# Tuning a minibinder against a Paracoccus DUF306 protein

The target, a DUF306 domain-containing protein from Paracoccus: MRKLILALTLGLAACGAESDETAQIAGEYTLIAVEGVEVSGQPTLRIAEDGAVSGQGPCNLFTGQNRAALPALDLGALATTRRACLQEGGEHAFFQALGAVREARREGDELVMTGPDVTIRWRAATQ

The starting design, a 63-residue minibinder: QPYYSVLKSEEDFKRFIDNLKDFYGDDLTIDPSLKREGDTLIMKAVIVDKNGNVYTFDQRLPQ

This is the structural model for those sequences.
């Protein structure tokens, strides 16, 4: 049995898809939308393989750590700068949405984050 | 409950600053400061990006 399993692992790179979800989700993103929320600017997100996150909100920079194992999300409270902004630009709702997502799924060149009452869509950086 | 982290220690503040440096590298200039006034830890940072945008952090933590 173990020898046959080893022979199968020589054939196709599809083996270990469960461990590869981190590699599929880690990366750099720009915001497409927070569903039902107007968000100004071009927010960004970096997800590191170790679960560290960082980015630009509508106004402030943020950092955090995923407290769950990908594809599960638990970003909790993010550390943010507290710059005064001419327009808030949906920043409060944007950070609330990030704190509420519970799962990420890679869908082609998009990352979709979902929670009970929240959906966030991101465009993956192709470079 | 706030949507952002209330930092609870010097180590949390250092991690916040280190995370910004690790993700943004030379694109940010960061001037952190940490001082005590009586029983209060004062954690501040002034951050400037390459476009001259200024970001601030200021948290006071009772000990």
């Amino acid at each position: 049995m173990r020898k046959l399993i080893l022979a199968l692992t020589l054939g196709l790179a599809a083996c270990g898809a469960e461990s590869d979800e981190t590699a599929q989700i880690a990366g750099e993103y720009t915001l497409i939308a927070v569903e039902g929320v107007e968000v100004s600017g071009q927010p960004t997100l970096r997800i590191a393989e170790d679960g560290a996150v960082s980015g630009q909100g509508p106004c402030n920079l943020f950092t955090g750590q995923n407290r769950a194992a990908l594809p599960a999300l638990d970003l909790g409270a993010l550390a943010t700068t507290r710059r005064a902004c001419l327009q808030e630009g949906g920043e409060h709702a944007f950070f609330q949405a990030l704190g509420a997502v519970r799962e990420a799924r890679r869908e082609g060149d998009e990352l979709v984050m979902t929670g009970p009452d929240v959906t966030i869509r991101w465009r993956a950086a192709t470079q | 409950q706030p949507y952002y982290s209330v930092l609870k220690s010097e180590e949390d503040f250092k991690r916040f600053i280190d995370n910004l440096k690790d993700f943004y590298g030379d694109d940010l200039t960061i001037d952190p400061s940490l001082k005590r006034e009586g029983d209060t830890l004062i954690m501040k940072a002034v951050i400037v990006d390459k476009n001259g945008n200024v970001y601030t952090f200021d948290q006071r933590l009772p000990q």

The site combines target strands, carrying R46, S54 to Q56 and L61 to G64, with a target loop running from A77 to R83. The binder's first helix lays L20, F23 and Y24 on the strands, and F16 on the loop. In the binder's third strand, Y55 nestles against target N60, L61, T81 and R83 and hydrogen-bonds to target Q56, while binder T56 pairs its backbone with that of target R82. An N-terminal binder loop adds contacts through Y3, Y4 and S5.

Every structure and every effect on binding described here comes from computation, not experiment. Each step alters the reference, meaning the best design so far, and is judged against it.

## Step 1: F57→H

What happens when a smaller, polar ring replaces phenylalanine in the binder's third strand?

Result: Predicted binding is weaker, and the starting design remains the reference. Binder F57 only grazes target T80 and R82, yet with histidine the complex cannot be modelled reliably. Such light contacts do not explain the loss.

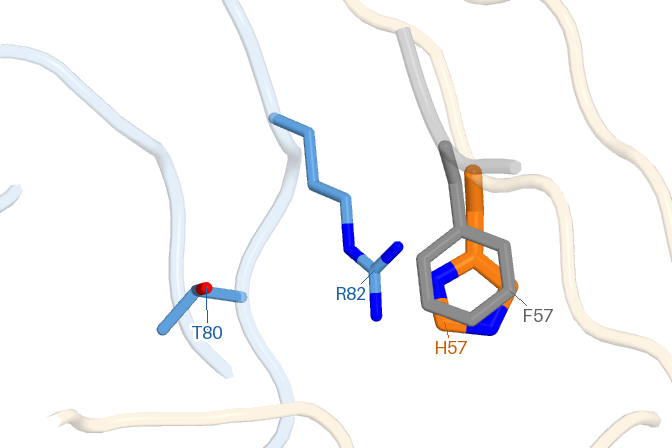
F57→H near target T80 and R82, with the old side chain in gray, the new one in orange and target residues in blue. Here and below, any dashes link polar atoms that lie close in one sampled model; a bond that most other predictions lack is treated as absent in the text.

## Step 2: Y4→I

How does a branched aliphatic side chain fare in the binder's N-terminal loop?

Result: Predicted affinity is about the same, so the reference stays. Binder Y4 rests on target R82, whereas I4 meets target T80. Binder F16 loses its own contact with that threonine, and binder F23 loses its backbone hydrogen bond to target R46, at no evident net cost.

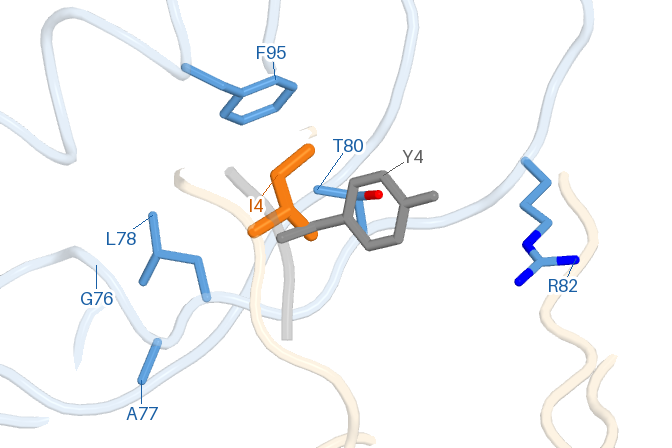
Y4→I beside target L78, T80 and R82.

## Step 3: Y4→S

And what of small, polar serine in the same place?

Result: The substitution is predicted to be harmless, but is not adopted. Binder S4 gives up target R82 and merely brushes target A77 and L78, and the same binder F16 and F23 contacts disappear as with isoleucine. The tyrosine ring appears dispensable.

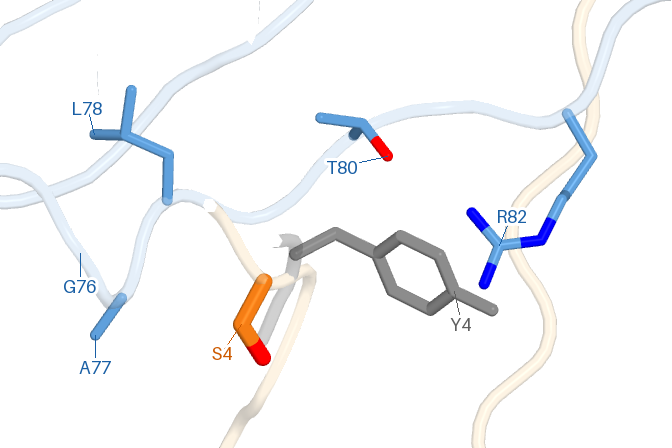
Y4→S with target A77, L78 and R82.

## Step 4: Y4→M/F57→D

What follows from pairing a flexible methionine in the loop with an acid in the third strand?

Result: Predicted affinity is lower, and neither substitution is kept. Both original rings reach target R82, binder F57 only faintly, but the variant has no dependable placement to compare. Given the earlier steps, the aspartate is the likelier cause, though it is not tested alone.

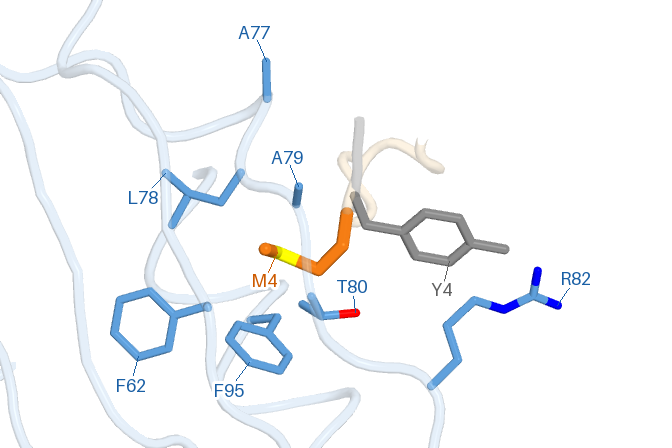
Y4→M among target L78, T80 and R82.

## Step 5: T56→D

What does a negative charge do at binder position 56, also in the third strand?

Result: Predicted binding is essentially unchanged, and the reference stands. Like threonine, binder D56 forms a backbone-to-backbone hydrogen bond with target R82, and binder V54 gains a backbone hydrogen bond to target R83. A contact made through the main chain can survive a change of side chain, which probably explains the tolerance.

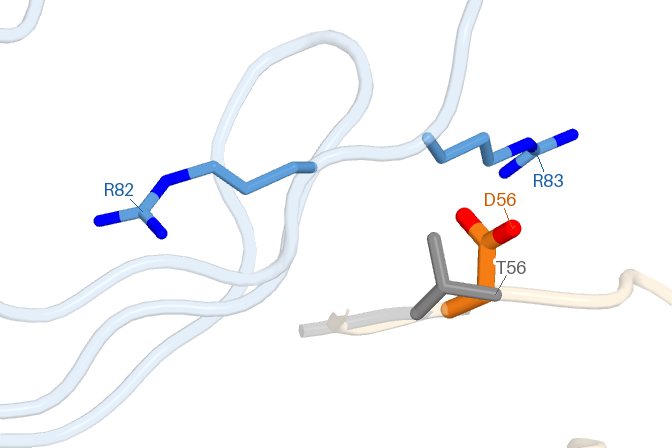
T56→D alongside target R82 and R83.

## Step 6: F23→Y

Does adding a hydroxyl to this ring in the binder's first helix matter?

Result: The substitution is predicted to be neutral and is left behind. Binder F23 lies against target R46, V53 and S54, with a backbone hydrogen bond to that arginine. Tyrosine loses the bond and exchanges target V53 for G55, so the two rings seem to serve about equally.

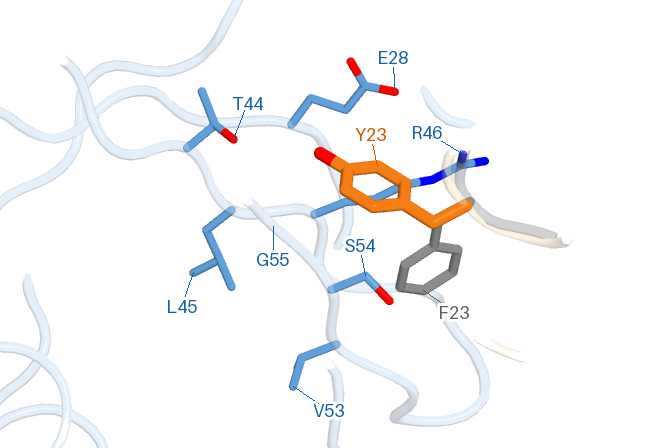
F23→Y over target R46, V53, S54 and G55.

## Step 7: F23→Q/Y55→N

What if polar amides replace one ring in the helix and another in the third strand?

Result: The pair is predicted to be harmful and is dropped. No trustworthy bound structure emerges. Asparagine is probably too short to cover target N60, L61, T81 and R83 as binder Y55 does, but the glutamine may share responsibility.

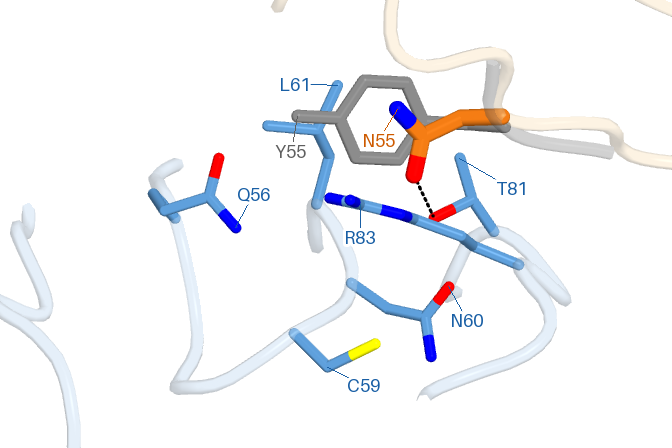
Y55→N amid target Q56, N60, L61, T81 and R83.

## Step 8: L7→N/Y55→L

How does hydrophobic leucine do at binder position 55, together with asparagine in the N-terminal loop?

Result: Predicted binding is much weaker, leaving the reference in place. Binder L7 originally skims target A79, and the variant's contacts are too uncertain to read. Leucine lacks both tyrosine's flat face and a hydroxyl to offer target Q56. Both variants without binder Y55 suffer, which suggests that it matters, although neither isolates it.

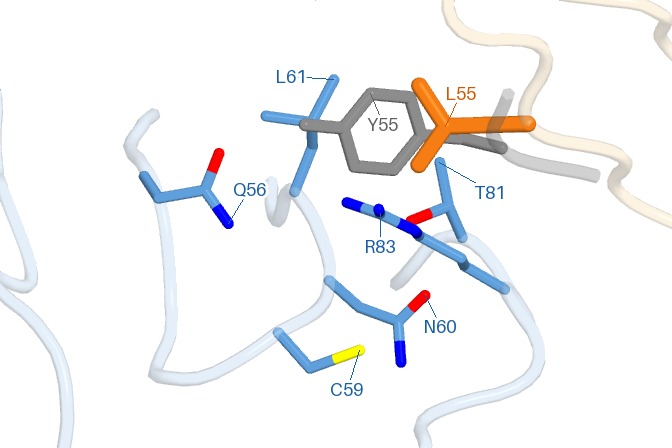
Y55→L with target Q56, L61, T81 and R83.

## Step 9: F23→G

What comes of removing this helix side chain altogether?

Result: Predicted binding is stronger, and this design becomes the reference. Binder G23 keeps the backbone hydrogen bond to target R46 while shedding the ring's packing against target R46, V53 and S54. Lost contacts alone cannot explain a gain, and glycine usually destabilizes helices. One possibility is that a large ring, whether phenylalanine or tyrosine, hinders the helix from settling onto the target strands.

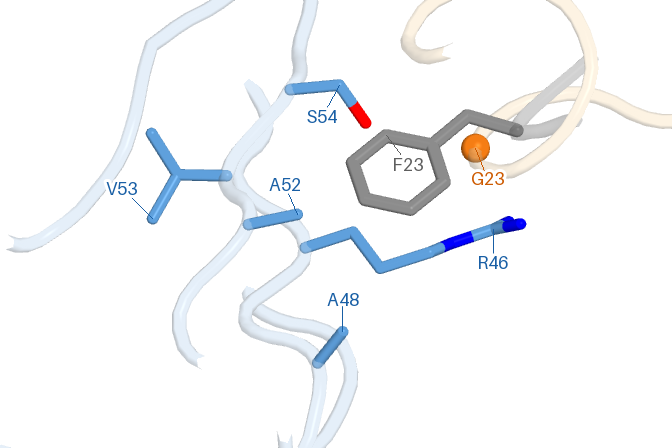
F23→G facing target R46, V53 and S54.

## Step 10: Y3→P

How does the binder respond to a rigid proline near its N-terminus?

Result: Predicted affinity holds level, so the reference keeps its tyrosine. Binder Y3 and P3 both lean on target H92 and F95. Proline's ring often sits well against aromatic side chains, which may let it fill the same role.

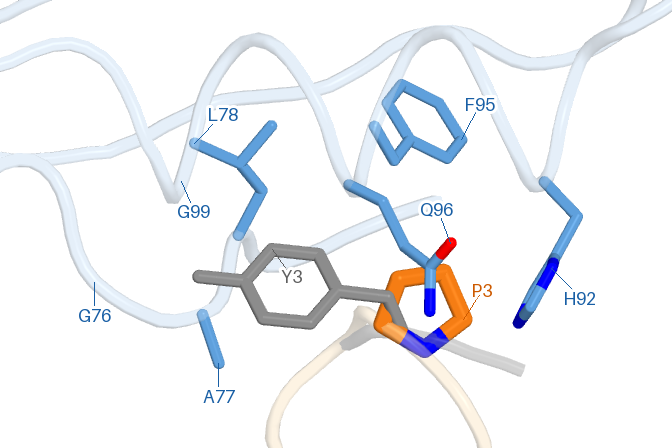
Y3→P next to target H92 and F95.

## Step 11: Y4→P/S5→P

What about prolines at the next two loop positions instead?

Result: Predicted affinity is lower, and the pair is discarded. Binder position 4 moves from target R82 to T80. Binder P5 still touches target A77 but lacks serine's backbone hydrogen bond with target L78. Proline has no amide hydrogen to donate, and two in a row restrict a loop's shape; either effect could contribute.

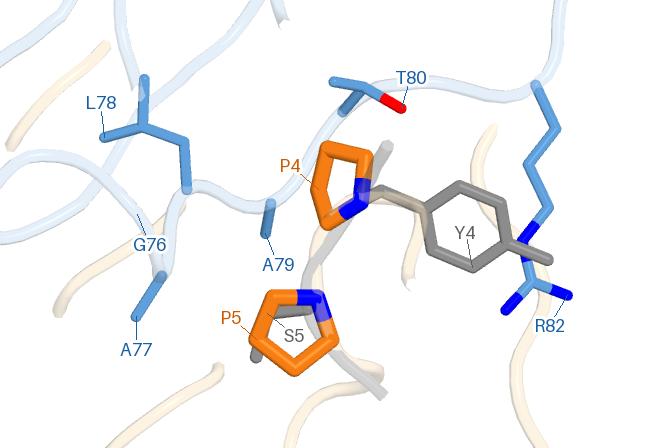
Y4→P/S5→P along target A77, L78, T80 and R82.

## Step 12: Y24→F

What is the effect of taking the hydroxyl off this tyrosine in the first helix?

Result: The substitution is predicted to be helpful and joins F23→G in the reference. Binder Y24 hydrogen-bonds to the backbone of target G55 and Q56. Binder F24 forfeits those bonds, stays against target G55 and adds target L61. A buried hydroxyl must give up its bonds to water, so nonpolar packing against leucine may be the better bargain here.

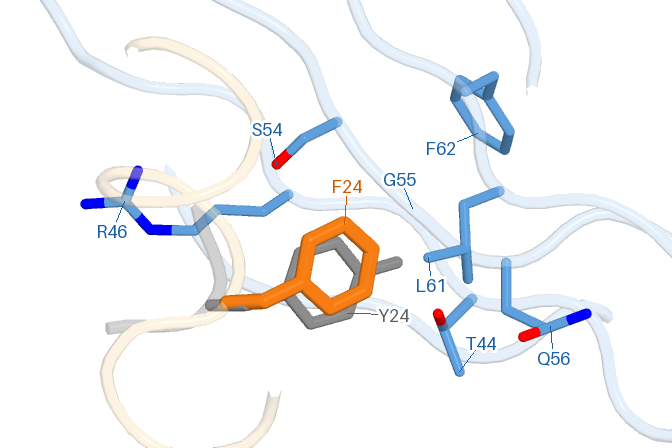
Y24→F by target G55, Q56 and L61.

## Step 13: F57→T

How does threonine, a small residue that favors strands, fare at binder position 57?

Result: Predicted binding is weaker, so phenylalanine stays. Its faint contact with target T80 gives way to no consistent contact, although binder F16 newly reaches target T81. So little interface is lost that the ring may matter mainly for the binder's own shape.

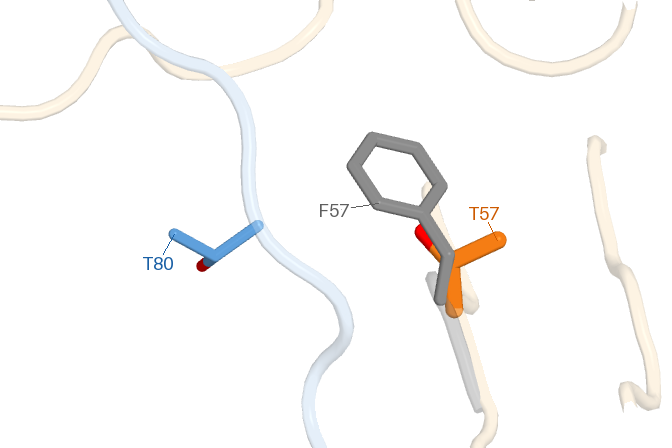
F57→T near target T80.

## Step 14: Y4→N/F16→M

What happens with an amide in the N-terminal loop and methionine in place of a helix ring?

Result: Predicted affinity is much higher, and both substitutions enter the reference. Binder Y4, which by now rests on target T80, gives way to an asparagine that hydrogen-bonds to that residue's backbone. Binder position 16 leaves target A79 and T80 for T63.

The neighbors rearrange too. Binder V6 gains packing against target L78 and A79, and binder N19 bonds to the backbone of target G64. Meanwhile binder Y3 leaves target H92 and F95, and binder S5 loses its backbone bond with target L78. The gain plausibly reflects this broader refitting, and cannot be assigned to either substitution alone.

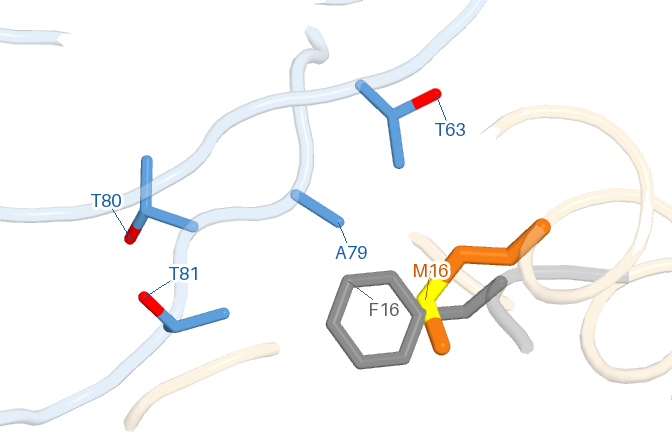
F16→M with target T63, A79 and T80.

## Step 15: N19→D/I47→E

What do two acids, in the binder's first helix and second strand, bring?

Result: Together they are predicted to be very harmful, and the reference is unchanged. The binder shifts on the target. Binder I47 only grazes target L61 and T81, whereas E47 presses on that threonine and forms a salt bridge with target R83. Binder D19, however, meets target A79 instead of bonding to target G64, and binder V6 loses target A77 to A79.

Unlike asparagine, aspartate has no side-chain donor for a backbone carbonyl, which may contribute. Whichever substitution drives the shift, the salt bridge and new packing by binder Y3 and F24 do not compensate.

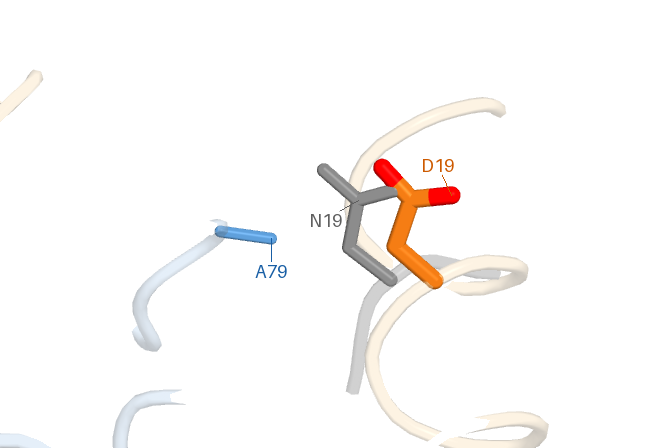
N19→D near target A79, with the old binder laid onto the new pose.

## Step 16: F57→M

How does a flexible, nonpolar chain compare with the ring in the third strand?

Result: Predicted binding is far weaker, and methionine is not retained. Binder F57 lightly brushes target A79 and T80, while M57 settles against target T81. The added packing does not account for the drop, but hydrophobic character alone seems insufficient here.

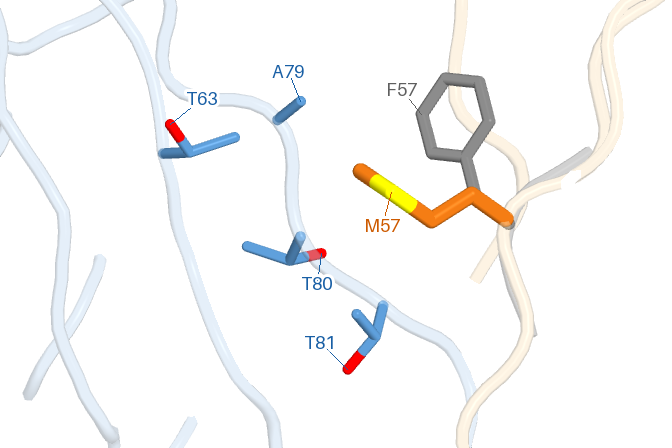
F57→M beside target A79, T80 and T81.

## Step 17: F57→L

Does branched leucine behave differently at that position?

Result: Predicted affinity is again much lower, and the reference keeps F57. Leucine also trades glancing contacts with target A79 and T80 for packing against target T81, and binder V6 loses target L78. Since histidine, threonine and methionine fall short too, a large, flat, nonpolar ring may be needed to brace this part of the binder.

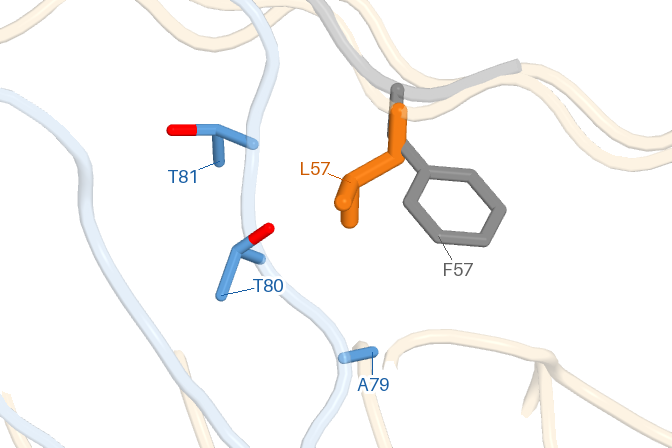
F57→L with target A79, T80 and T81.

## The final design and what the target wants

The best design overall carries Y4→N/F16→M/F23→G/Y24→F. Its predicted binding is much stronger than that of the starting design, and its interface is modelled with confidence.

Its sequence: QPYNSVLKSEEDFKRMIDNLKDGFGDDLTIDPSLKREGDTLIMKAVIVDKNGNVYTFDQRLPQ

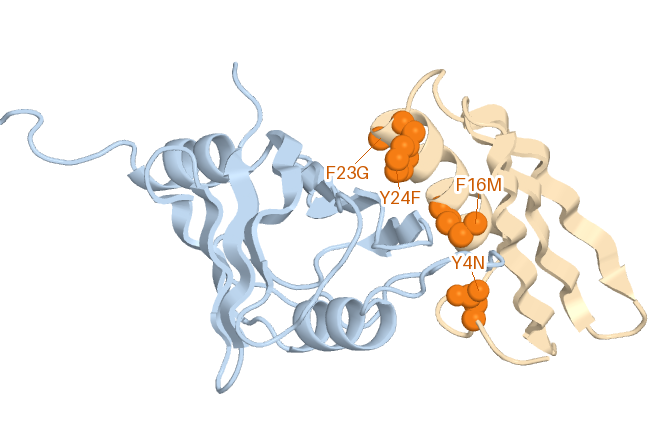
The whole final complex, with the target in pale blue, the binder in pale orange and side chains that differ from the start as orange spheres.

In the binder's third strand, the predictions favor keeping Y55, whose ring spans target N60, L61, T81 and R83 and which hydrogen-bonds to target Q56. Binder N53 also engages target R83. Binder position 56 pairs with target R82 through its backbone and accepts threonine or aspartate, while position 57 prefers phenylalanine to every alternative tried.

Along the binder's helix, they favor glycine over a ring at 23, and phenylalanine over tyrosine at 24, against target G55 and L61. Nonpolar binder M16 and L20 cover target T63, binder L28 adds packing on target L61, and binder V6 lies along target A77 to A79. The neutral amides of binder N4 and N19 reach the target backbone at T80 and G64, though N4 and M16 are supported only as a pair.

The predictions argue against replacing binder F57, against consecutive prolines at 4 and 5, against paired acids at 19 and 47 and, less directly, against losing binder Y55. They also caution against judging a residue by its contacts alone: a well-packed ring can be worth removing, and one that hardly meets the target can be worth keeping.